# Antibody Fv variants against a peptidase inhibitor I78 family protein

The starting design was an antibody Fv whose heavy and light chains sat over a loop and a neighbouring strand of the target, a peptidase inhibitor I78 family protein from Sphingomonadaceae. All structures and binding effects were computed, not measured.

Target sequence: MKSTAFTLVTASALLVACAPTTHETPTAPAAHDTTPAPHQCQPEAASKLVGHAAPDDAQVKQRTGASTIRRIAPGDMVTHDFRVERITLAIDPAGKVVQAPCG

Starting design: VH: QITLKESGPTLVKPTQTLTLTCTFSGFSLSDEYVAVSWIRQPPGKALEWLASIHWKDIEAYNPSLKSRLTVTKDTSKNQVVLTMTNMDPVDTATYYCARARNEILDYWGQGTLVTVSS VL: DIQMTQSPSSLSTSVGDRVTITCRASQDIADALAWYQQKPGKAPKLLIYDADKLQSGVASRFSGSGSGTDFTFTISSLQPEDVATYFCQQYFLYPITFGQGTKLEIK

The two are predicted to dock like this:
Amino acid sequence: MKSTAFTLVTASALLVACAPTTHETPTAPAAHDTTPAPHQCQPEAASKLVGHAAPDDAQVKQRTGASTIRRIAPGDMVTHDFRVERITLAIDPAGKVVQAPCG
Amino acid sequence: QITLKESGPTLVKPTQTLTLTCTFSGFSLSDEYVAVSWIRQPPGKALEWLASIHWKDIEAYNPSLKSRLTVTKDTSKNQVVLTMTNMDPVDTATYYCARARNEILDYWGQGTLVTVSS
Amino acid sequence: DIQMTQSPSSLSTSVGDRVTITCRASQDIADALAWYQQKPGKAPKLLIYDADKLQSGVASRFSGSGSGTDFTFTISSLQPEDVATYFCQQYFLYPITFGQGTKLEIK
């Protein structure tokens, strides 16, 4: 009695899914780990400058991806604009970075 | 159509407080990165930024004048008010309000000349 | 505070000539620079922003260039209506500051 066509069994490998965070931005598929986006400040890299002596411009650019650097004293006013390539370093009198926001 | 217009007294005596109102239309101070800025120009001299009030009620002041300046807004009337205390003859200038977007002053009022004299 | 130094302070030239005005910042301001035109008795008008971007509705004979500390404003062919004072403005850091101005006249 009646033969039924085989359906391919797809054994999906169970990927250990990283839970996406609520802050996840759509990621370009090809390049997110190999090359810093030119002129983009990386907030996680920038945050690693906090608590340390302020690096020179070349080091800040290399470590954070920023191409524009503002250096201010803590408590100085900052402009209320957004620039994806910019980092602002708040630097105390001892030369230590106390804040390093991108934007 | 974006417009701004300054209004207030044109003659003020030394030590008095100046109050200027900027009435604007065609935009909202609720728009992100939008501000109204106050700038003055003494006769024959450079422009000097005084203060800005940004979306979310964020205020910025020229540090050299901060103790004398207050900027406020009334969003329901599309108005921004500048108050400058203890006026002196050196404060004689044309006072402008302007719209800023990302700190770029893309629309200006016509200005009002304020003379400070005895 | 960031000082903005313009040169020349005044310039007199002929209709059809190329005009060049420079602005120097006392520190690196990236491209956070605008150029304004102010005719006598009038408010300033924005011409150029972010050093080299033409504001909507502004004639294409106006242009800007530069980054960092040295900036140039150019009128490719001077017209009679371009008689005005020209100012640069930096918006990299507060306080917002302006150049002293360049007065442009026709011979």
């Amino acid at each position: 009695m009646k033969s039924t066509a085989f359906t391919l069994v797809t054994a999906s490998a169970l990927l250990v899914a990283c839970a996406p965070t609520t802050h996840e931005t759509p990621t370009a598929p090809a390049a997110h780990d190999t090359t810093p986006a030119p002129h983009q400040c990386q907030p996680e890299a920038a945050s690693k400058l906090v608590g340390h002596a302020a690096p020179d411009d070349a080091q800040v650019k290399q470590r954070t991806g920023a191409s524009t650097i503002r250096r201010i004293a803590p408590g100085d006013m900052v402009t209320h604009d957004f620039r994806v390539e910019r980092i602002t370093l708040a630097i105390d009198p001892a030369g230590k970075v106390v804040q390093a926001p991108c934007g | 159509q974006i417009t701004l217009k300054e209004s207030g007294p044109t003659l003020v005596k030394p030590t008095q407080t100046l109050t200027l109102t900027c009435t604007f239309s065609g935009f909202s101070l609720s728009d992100e990165y939008v501000a109204v800025s106050w700038i003055r120009q003494p006769p024959g001299k450079a422009l000097e930024w005084l203060a800005s009030i940004h979306w979310k009620d964020i205020e910025a002041y020229n540090p050299s004048l901060k103790s004398r300046l207050t900027v406020t807004k009334d969003t329901s009337k599309n108005q921004v008010v500048l108050t400058m205390t203890n006026m002196d003859p050196v404060d004689t200038a044309t006072y402008y309000c302007a719209r800023a977007r990302n700190e770029i002053l893309d629309y200006w009022g016509q200005g009002t000349l304020v003379t400070v004299s005895s | 505070d960031i000082q903005m130094t313009q040169s020349p302070s005044s310039l007199s030239t002929s209709v059809g000539d190329r005009v060049t005005i420079t602005c120097r910042a006392s520190q690196d301001i990236a491209d956070a620079l605008a150029w304004y035109q102010q005719k006598p008795g009038k408010a300033p008008k924005l011409l150029i922003y972010d050093a080299d971007k033409l504001q909507s509705g502004v004639a294409s004979r106006f242009s800007g260039s530069g980054s960092g500390t040295d900036f140039t404003f150019t009128i490719s062919s001077l017209q009679p209506e371009d008689v005005a004072t020209y100012f640069c403005q930096q918006y990299f850091l507060y306080p917002i500051t302006f150049g002293q101005g360049t007065k442009l006249e026709i011979k």

Numbering is sequential along each chain and follows no antibody scheme.

The heavy chain covered target M77 to F82. Heavy H54, W55 and I58 gathered around target H80, heavy Y33 and N102 lay against target D81, and heavy E103 hydrogen-bonded to the target backbone at H80. Light Y94 rested along target M77 to T79, light F92 and L93 met the strand at target R70, and light D31 and D50 formed salt bridges with target R83.

Each step mutated the reference, meaning the best design up to that point, and was compared with it.

## Step 1: heavy Y61→I + light Y94→W

Against the reference, heavy Y61→I + light Y94→W lost heavily on predicted affinity. Light Y94 had lain along target M77, V78 and T79, while heavy Y61 only grazed M77. The variant could not be placed reliably. Tryptophan may have been too bulky beside the loop, although the two mutations were not separated.

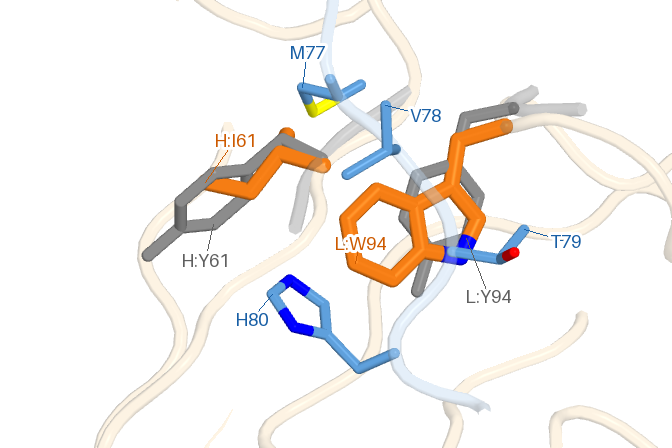
Light Y94→W + heavy Y61→I are overlaid on the reference pose, with old side chains gray, new ones orange and target M77 to H80 blue. These views use one predicted model apiece and draw its polar contacts as dashes; only those that persist from model to model count as bonds in the text.

## Step 2: light Y94→H

Predicted affinity for light Y94→H went down. No dependable pose emerged, but the smaller, more polar ring plausibly gave up some of tyrosine's packing on target M77 to T79 without gaining compensating bonds.

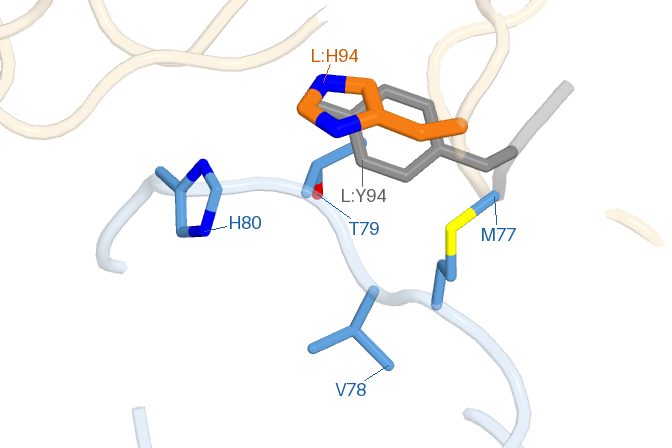
Light Y94→H is shown beside target M77 to H80.

## Step 3: heavy I58→H + light A32→E

Given heavy I58→H + light A32→E, binding was expected to diminish. Heavy I58 had rested on target H80, and light A32 had just reached target R83. A glutamate near arginine might suggest a salt bridge, but the uncertain pose established none, and either mutation could have caused the loss.

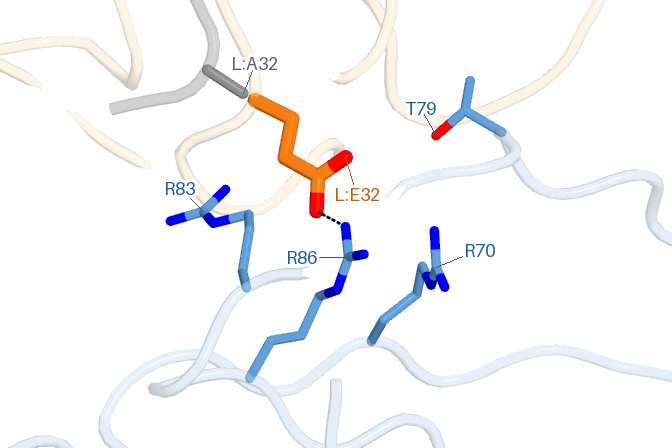
Light A32→E is shown with target R70, T79, R83 and R86.

## Step 4: light F92→P + light L93→Q

Modelled affinity after light F92→P + L93→Q stood far below that of the reference. Both original residues had leaned on target R70, and F92 also made a backbone hydrogen bond to it and touched target T68. The new pose was unresolved. Losing both hydrophobic side chains, with proline constraining the backbone, may have spoiled the fit to the strand.

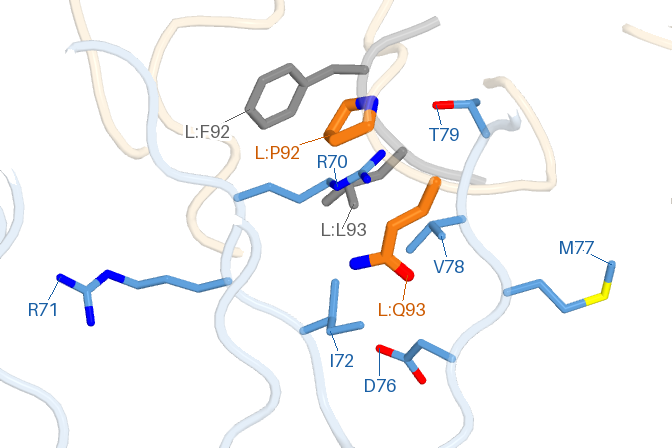
Light F92→P + L93→Q are shown with target R70 to I72 and D76 to T79.

## Step 5: heavy E103→G

The computed affinity of heavy E103→G came out far behind the reference. The glutamate had packed against target T79 and hydrogen-bonded to the backbone of target H80. Glycine has no side chain and makes a loop more flexible, which may explain why no reliable pose was found.

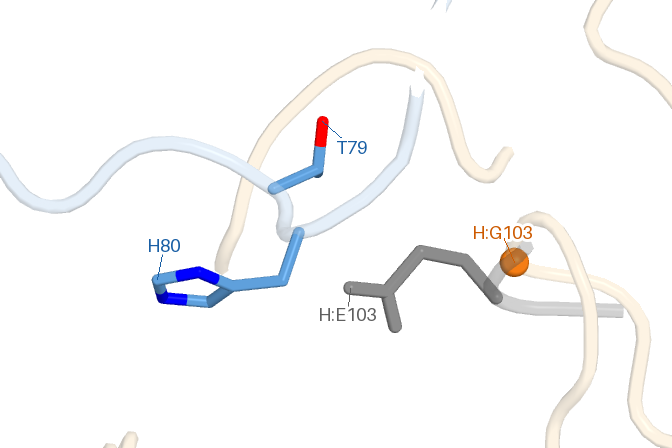
Heavy E103→G is overlaid on the reference pose near target T79 and H80.

## Step 6: light D50→W + light F92→E

Between light D50→W + F92→E and the reference, the predicted advantage went to the reference. The pair removed the salt bridge from light D50 to target R83 and the ring that lay on target T68 and R70. Either loss could have mattered, and the variant's placement was uncertain.

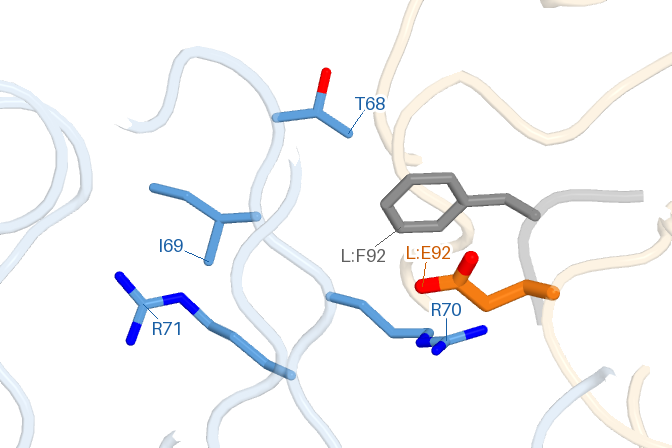
Light F92→E is shown against target T68 to R71.

## Step 7: heavy N102→F + light D31→G

Heavy N102→F + light D31→G lost to the reference by a wide margin in predicted affinity. Heavy N102 had touched target D81, and light D31 had paired with target R83. No clear pose resulted. A large nonpolar ring may have suited the acidic neighbour poorly, but a salt bridge was removed at the same time.

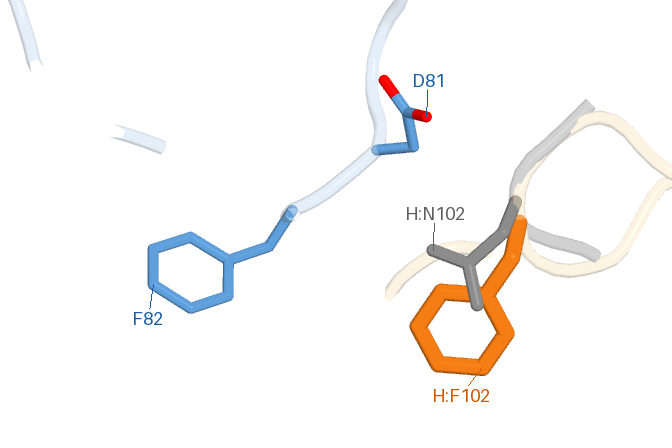
Heavy N102→F is overlaid on the reference pose near target D81 and F82.

## Step 8: heavy I58→K + heavy R101→D

Predicted affinity for heavy I58→K + R101→D went up, and this variant became the reference. Lysine packed against target H80 as isoleucine had, while heavy position 101 made no consistent target contact before or after. The contacts did not explain the gain or assign it to either mutation.

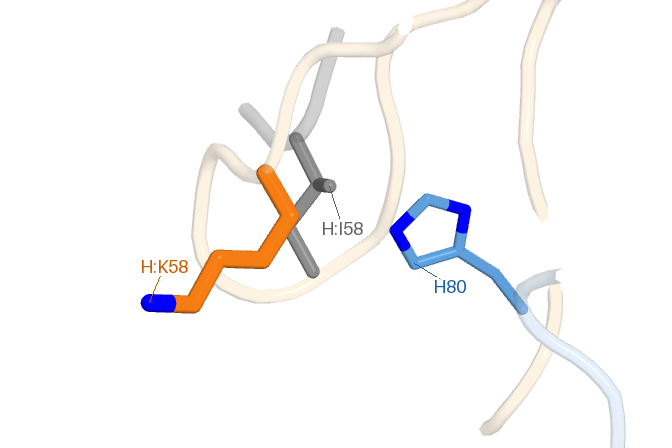
Heavy I58→K is shown beside target H80.

## Step 9: heavy E103→N

With heavy E103→N, weaker binding was expected. Asparagine kept the packing on target T79 and D81, but exchanged the hydrogen bond to the H80 backbone for one to D81. The longer glutamate appeared better able to reach the target backbone.

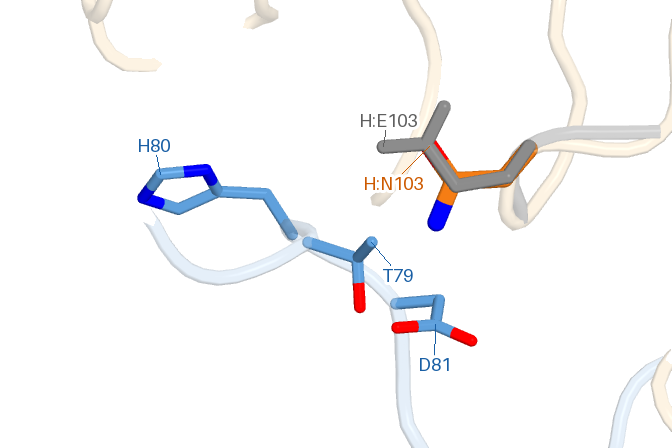
Heavy E103→N is shown in the variant's pose with target T79, H80 and D81.

## Step 10: light Y94→N

Computed affinity after light Y94→N stood about level with that of the reference, which was retained. Tyrosine had covered target M77 to H80 and hydrogen-bonded to H80. Asparagine covered less, but made a backbone-to-backbone hydrogen bond with target M77 and bonded to the backbone of target V78. These bonds may have offset the lost contacts, so a ring did not seem essential.

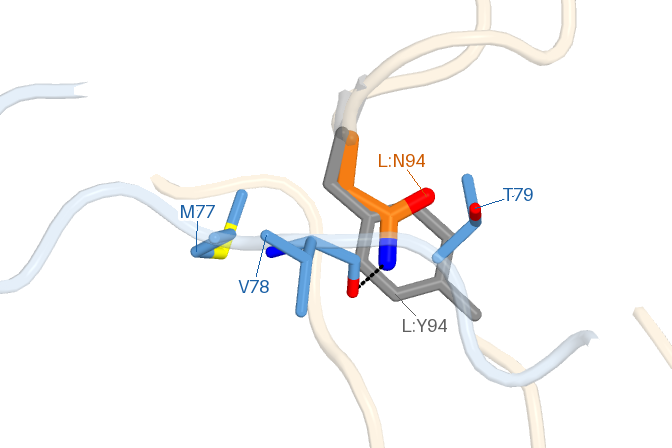
Light Y94→N is shown in the variant's pose with target M77, V78 and T79.

## Step 11: heavy E103→D + light D52→S

Set against the reference, heavy E103→D + light D52→S came out far behind in predicted affinity. Light D52 had made no lasting target contact, whereas heavy E103 engaged target T79 to D81. Shortening the glutamate was thus the likelier cause, though it was not isolated and the pose was unreliable.

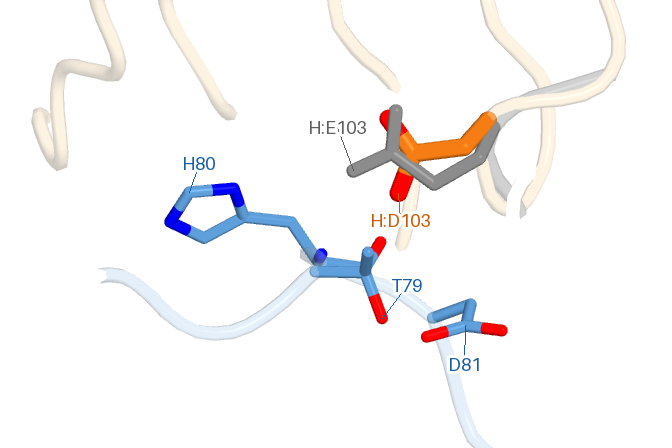
Heavy E103→D is overlaid on the reference pose near target T79, H80 and D81.

## Step 12: heavy Y61→L + light Y94→R

For heavy Y61→L + light Y94→R, the advantage in modelled binding lay with the reference. Arginine preserved tyrosine's contacts with target M77 to H80 and added a backbone hydrogen bond with M77. Leucine lost only a marginal contact with that methionine, so the contacts offered little explanation.

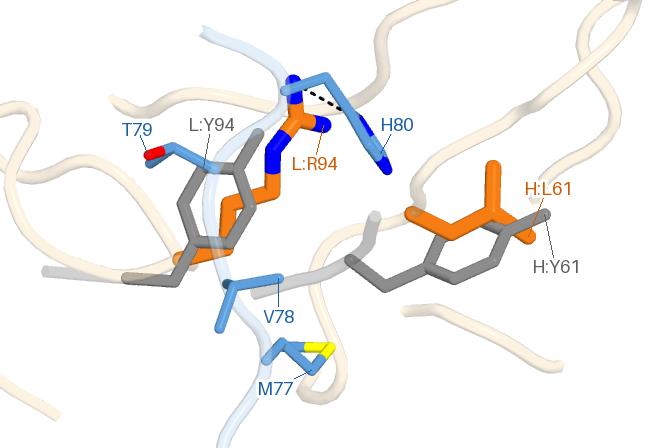
Light Y94→R + heavy Y61→L are shown with target M77 to H80.

## Step 13: heavy A60→I + heavy N102→Y

Against the reference, heavy A60→I + N102→Y lost badly on computed affinity. Heavy A60 had brushed target M77 and H80, while heavy N102 touched target D81 and hydrogen-bonded to the F82 backbone. Both replacements were bulkier and may have crowded the loop, but there was no trustworthy pose to confirm this.

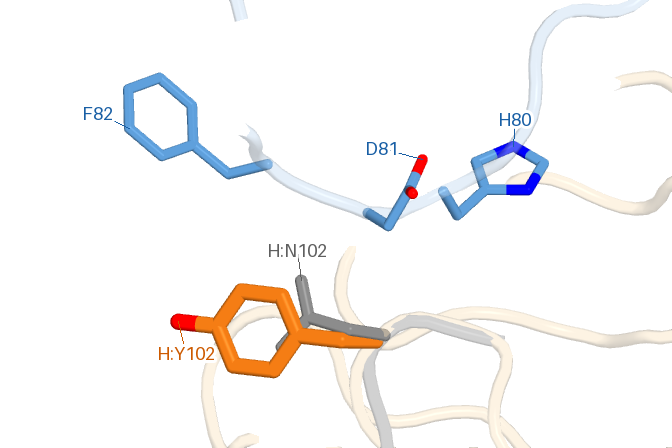
Heavy N102→Y is overlaid on the reference pose near target H80, D81 and F82.

## Step 14: light A30→T

Predicted affinity for light A30→T rose, and the mutation was carried forward. Alanine had scarcely reached target T68, whereas the larger, branched threonine settled against it, probably improving the fit at the strand. Elsewhere, light Y91 gained a backbone hydrogen bond to target T79, and heavy P63 lost contact with target M77.

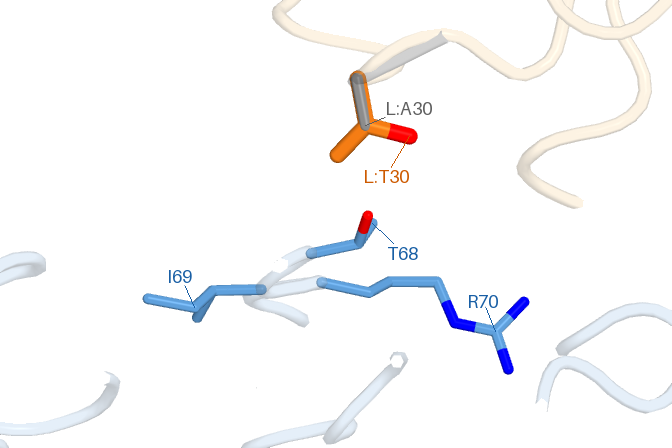
Light A30→T is shown in the variant's pose with target T68, I69 and R70.

## Step 15: heavy K56→D

Given heavy K56→D, binding was expected to improve, and the variant became the reference. Lysine had made no stable contact, but aspartate touched and hydrogen-bonded to target H80, suggesting that a short acceptor suited this histidine. Heavy W55 and E103 also gained packing on target H80, while light Y94 lost its contacts with it.

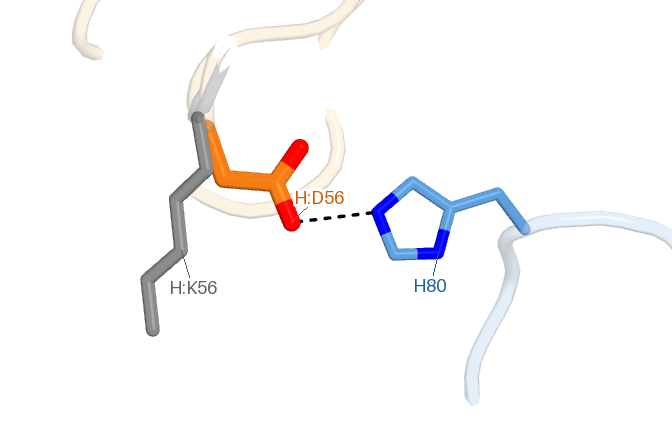
Heavy K56→D is shown in the variant's pose beside target H80.

## Step 16: light D31→Y + light I96→L

Modelled affinity after light D31→Y + I96→L stood above that of the reference, and both mutations were kept. Tyrosine replaced the salt bridge to target R83 with packing across target T68, R83 and E85 and a hydrogen bond to E85. A neutral, polar ring may have suited these mixed charges better than an acid. Light position 96 only skimmed target T79 in either form, though a contribution could not be excluded. The pose also shifted, losing heavy E103's packing on target H80 and light Y91's bond to target T79.

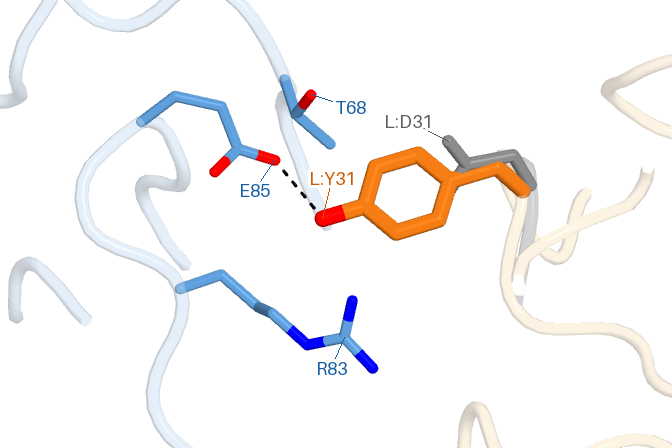
Light D31→Y is shown in the variant's pose with target T68, R83 and E85.

## Step 17: heavy E103→D + light Y31→D

Between heavy E103→D + light Y31→D and the reference, a large predicted advantage went to the reference. In a shifted pose, heavy D103 still bonded to the target H80 backbone, but no longer packed on target D81 and sat close to its like charge. Light D31 regained the salt bridge to target R83 at the cost of tyrosine's broader contacts. Repulsion and lost packing may both have contributed.

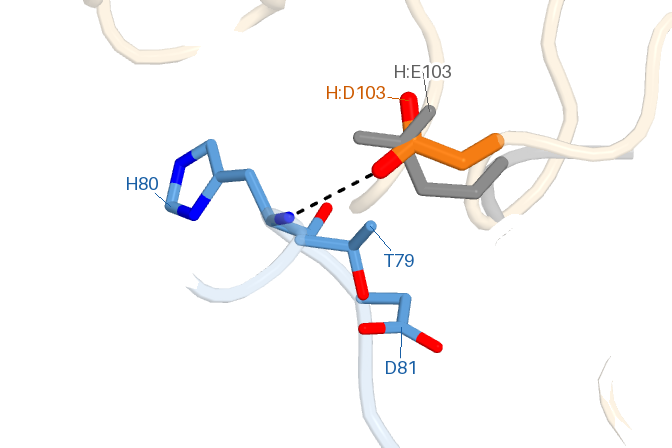
Heavy E103→D is shown in the variant's pose with target T79, H80 and D81.

## The final design

The step 16 variant ranked highest, with predicted binding far better than the start. It carried heavy K56→D + I58→K + R101→D and light A30→T + D31→Y + I96→L.

Final design: VH: QITLKESGPTLVKPTQTLTLTCTFSGFSLSDEYVAVSWIRQPPGKALEWLASIHWDDKEAYNPSLKSRLTVTKDTSKNQVVLTMTNMDPVDTATYYCARADNEILDYWGQGTLVTVSS VL: DIQMTQSPSSLSTSVGDRVTITCRASQDITYALAWYQQKPGKAPKLLIYDADKLQSGVASRFSGSGSGTDFTFTISSLQPEDVATYFCQQYFLYPLTFGQGTKLEIK

Its interface was modelled with confidence and included another target loop: heavy D101, I104 and D106 and light Y49 contacted target H32, and heavy N102 hydrogen-bonded to target T34. In this model light Y94 again bonded to target H80, while the heavy D56 contact did not appear, leaving that interaction less certain.

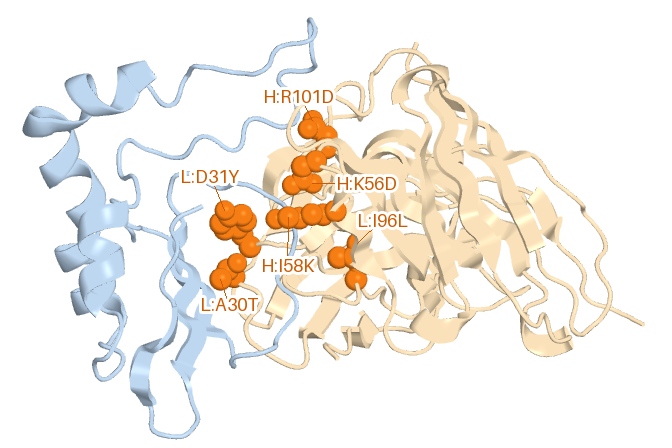
The final complex is shown with the target pale blue, the binder pale orange and side chains that differ from the start as orange spheres.

## What this target wants from a binder

The predictions favored close, polar contact with target M77 to R83, including its backbone. Glutamate was preferred at heavy 103, beside target T79 to D81, and asparagine at heavy 102, beside target D81 and F82. Light 94 did best with tyrosine or asparagine, which combined packing with hydrogen bonds. Near target H80, aspartate was favored at heavy 56, as was lysine at heavy 58 when paired with heavy D101.

Toward the strand, the favored arrangement placed light T30 on target T68 and light Y31, introduced with L96, across target R83 and E85. It retained light D50 opposite target R83 and the hydrophobic light F92 and L93.

The predictions disfavored shortening heavy 103 and placing histidine at light 94. On the weaker evidence of paired mutations, they also argued against aromatic rings at heavy 102, tryptophan or arginine at light 94, and proline or glutamate at light 92.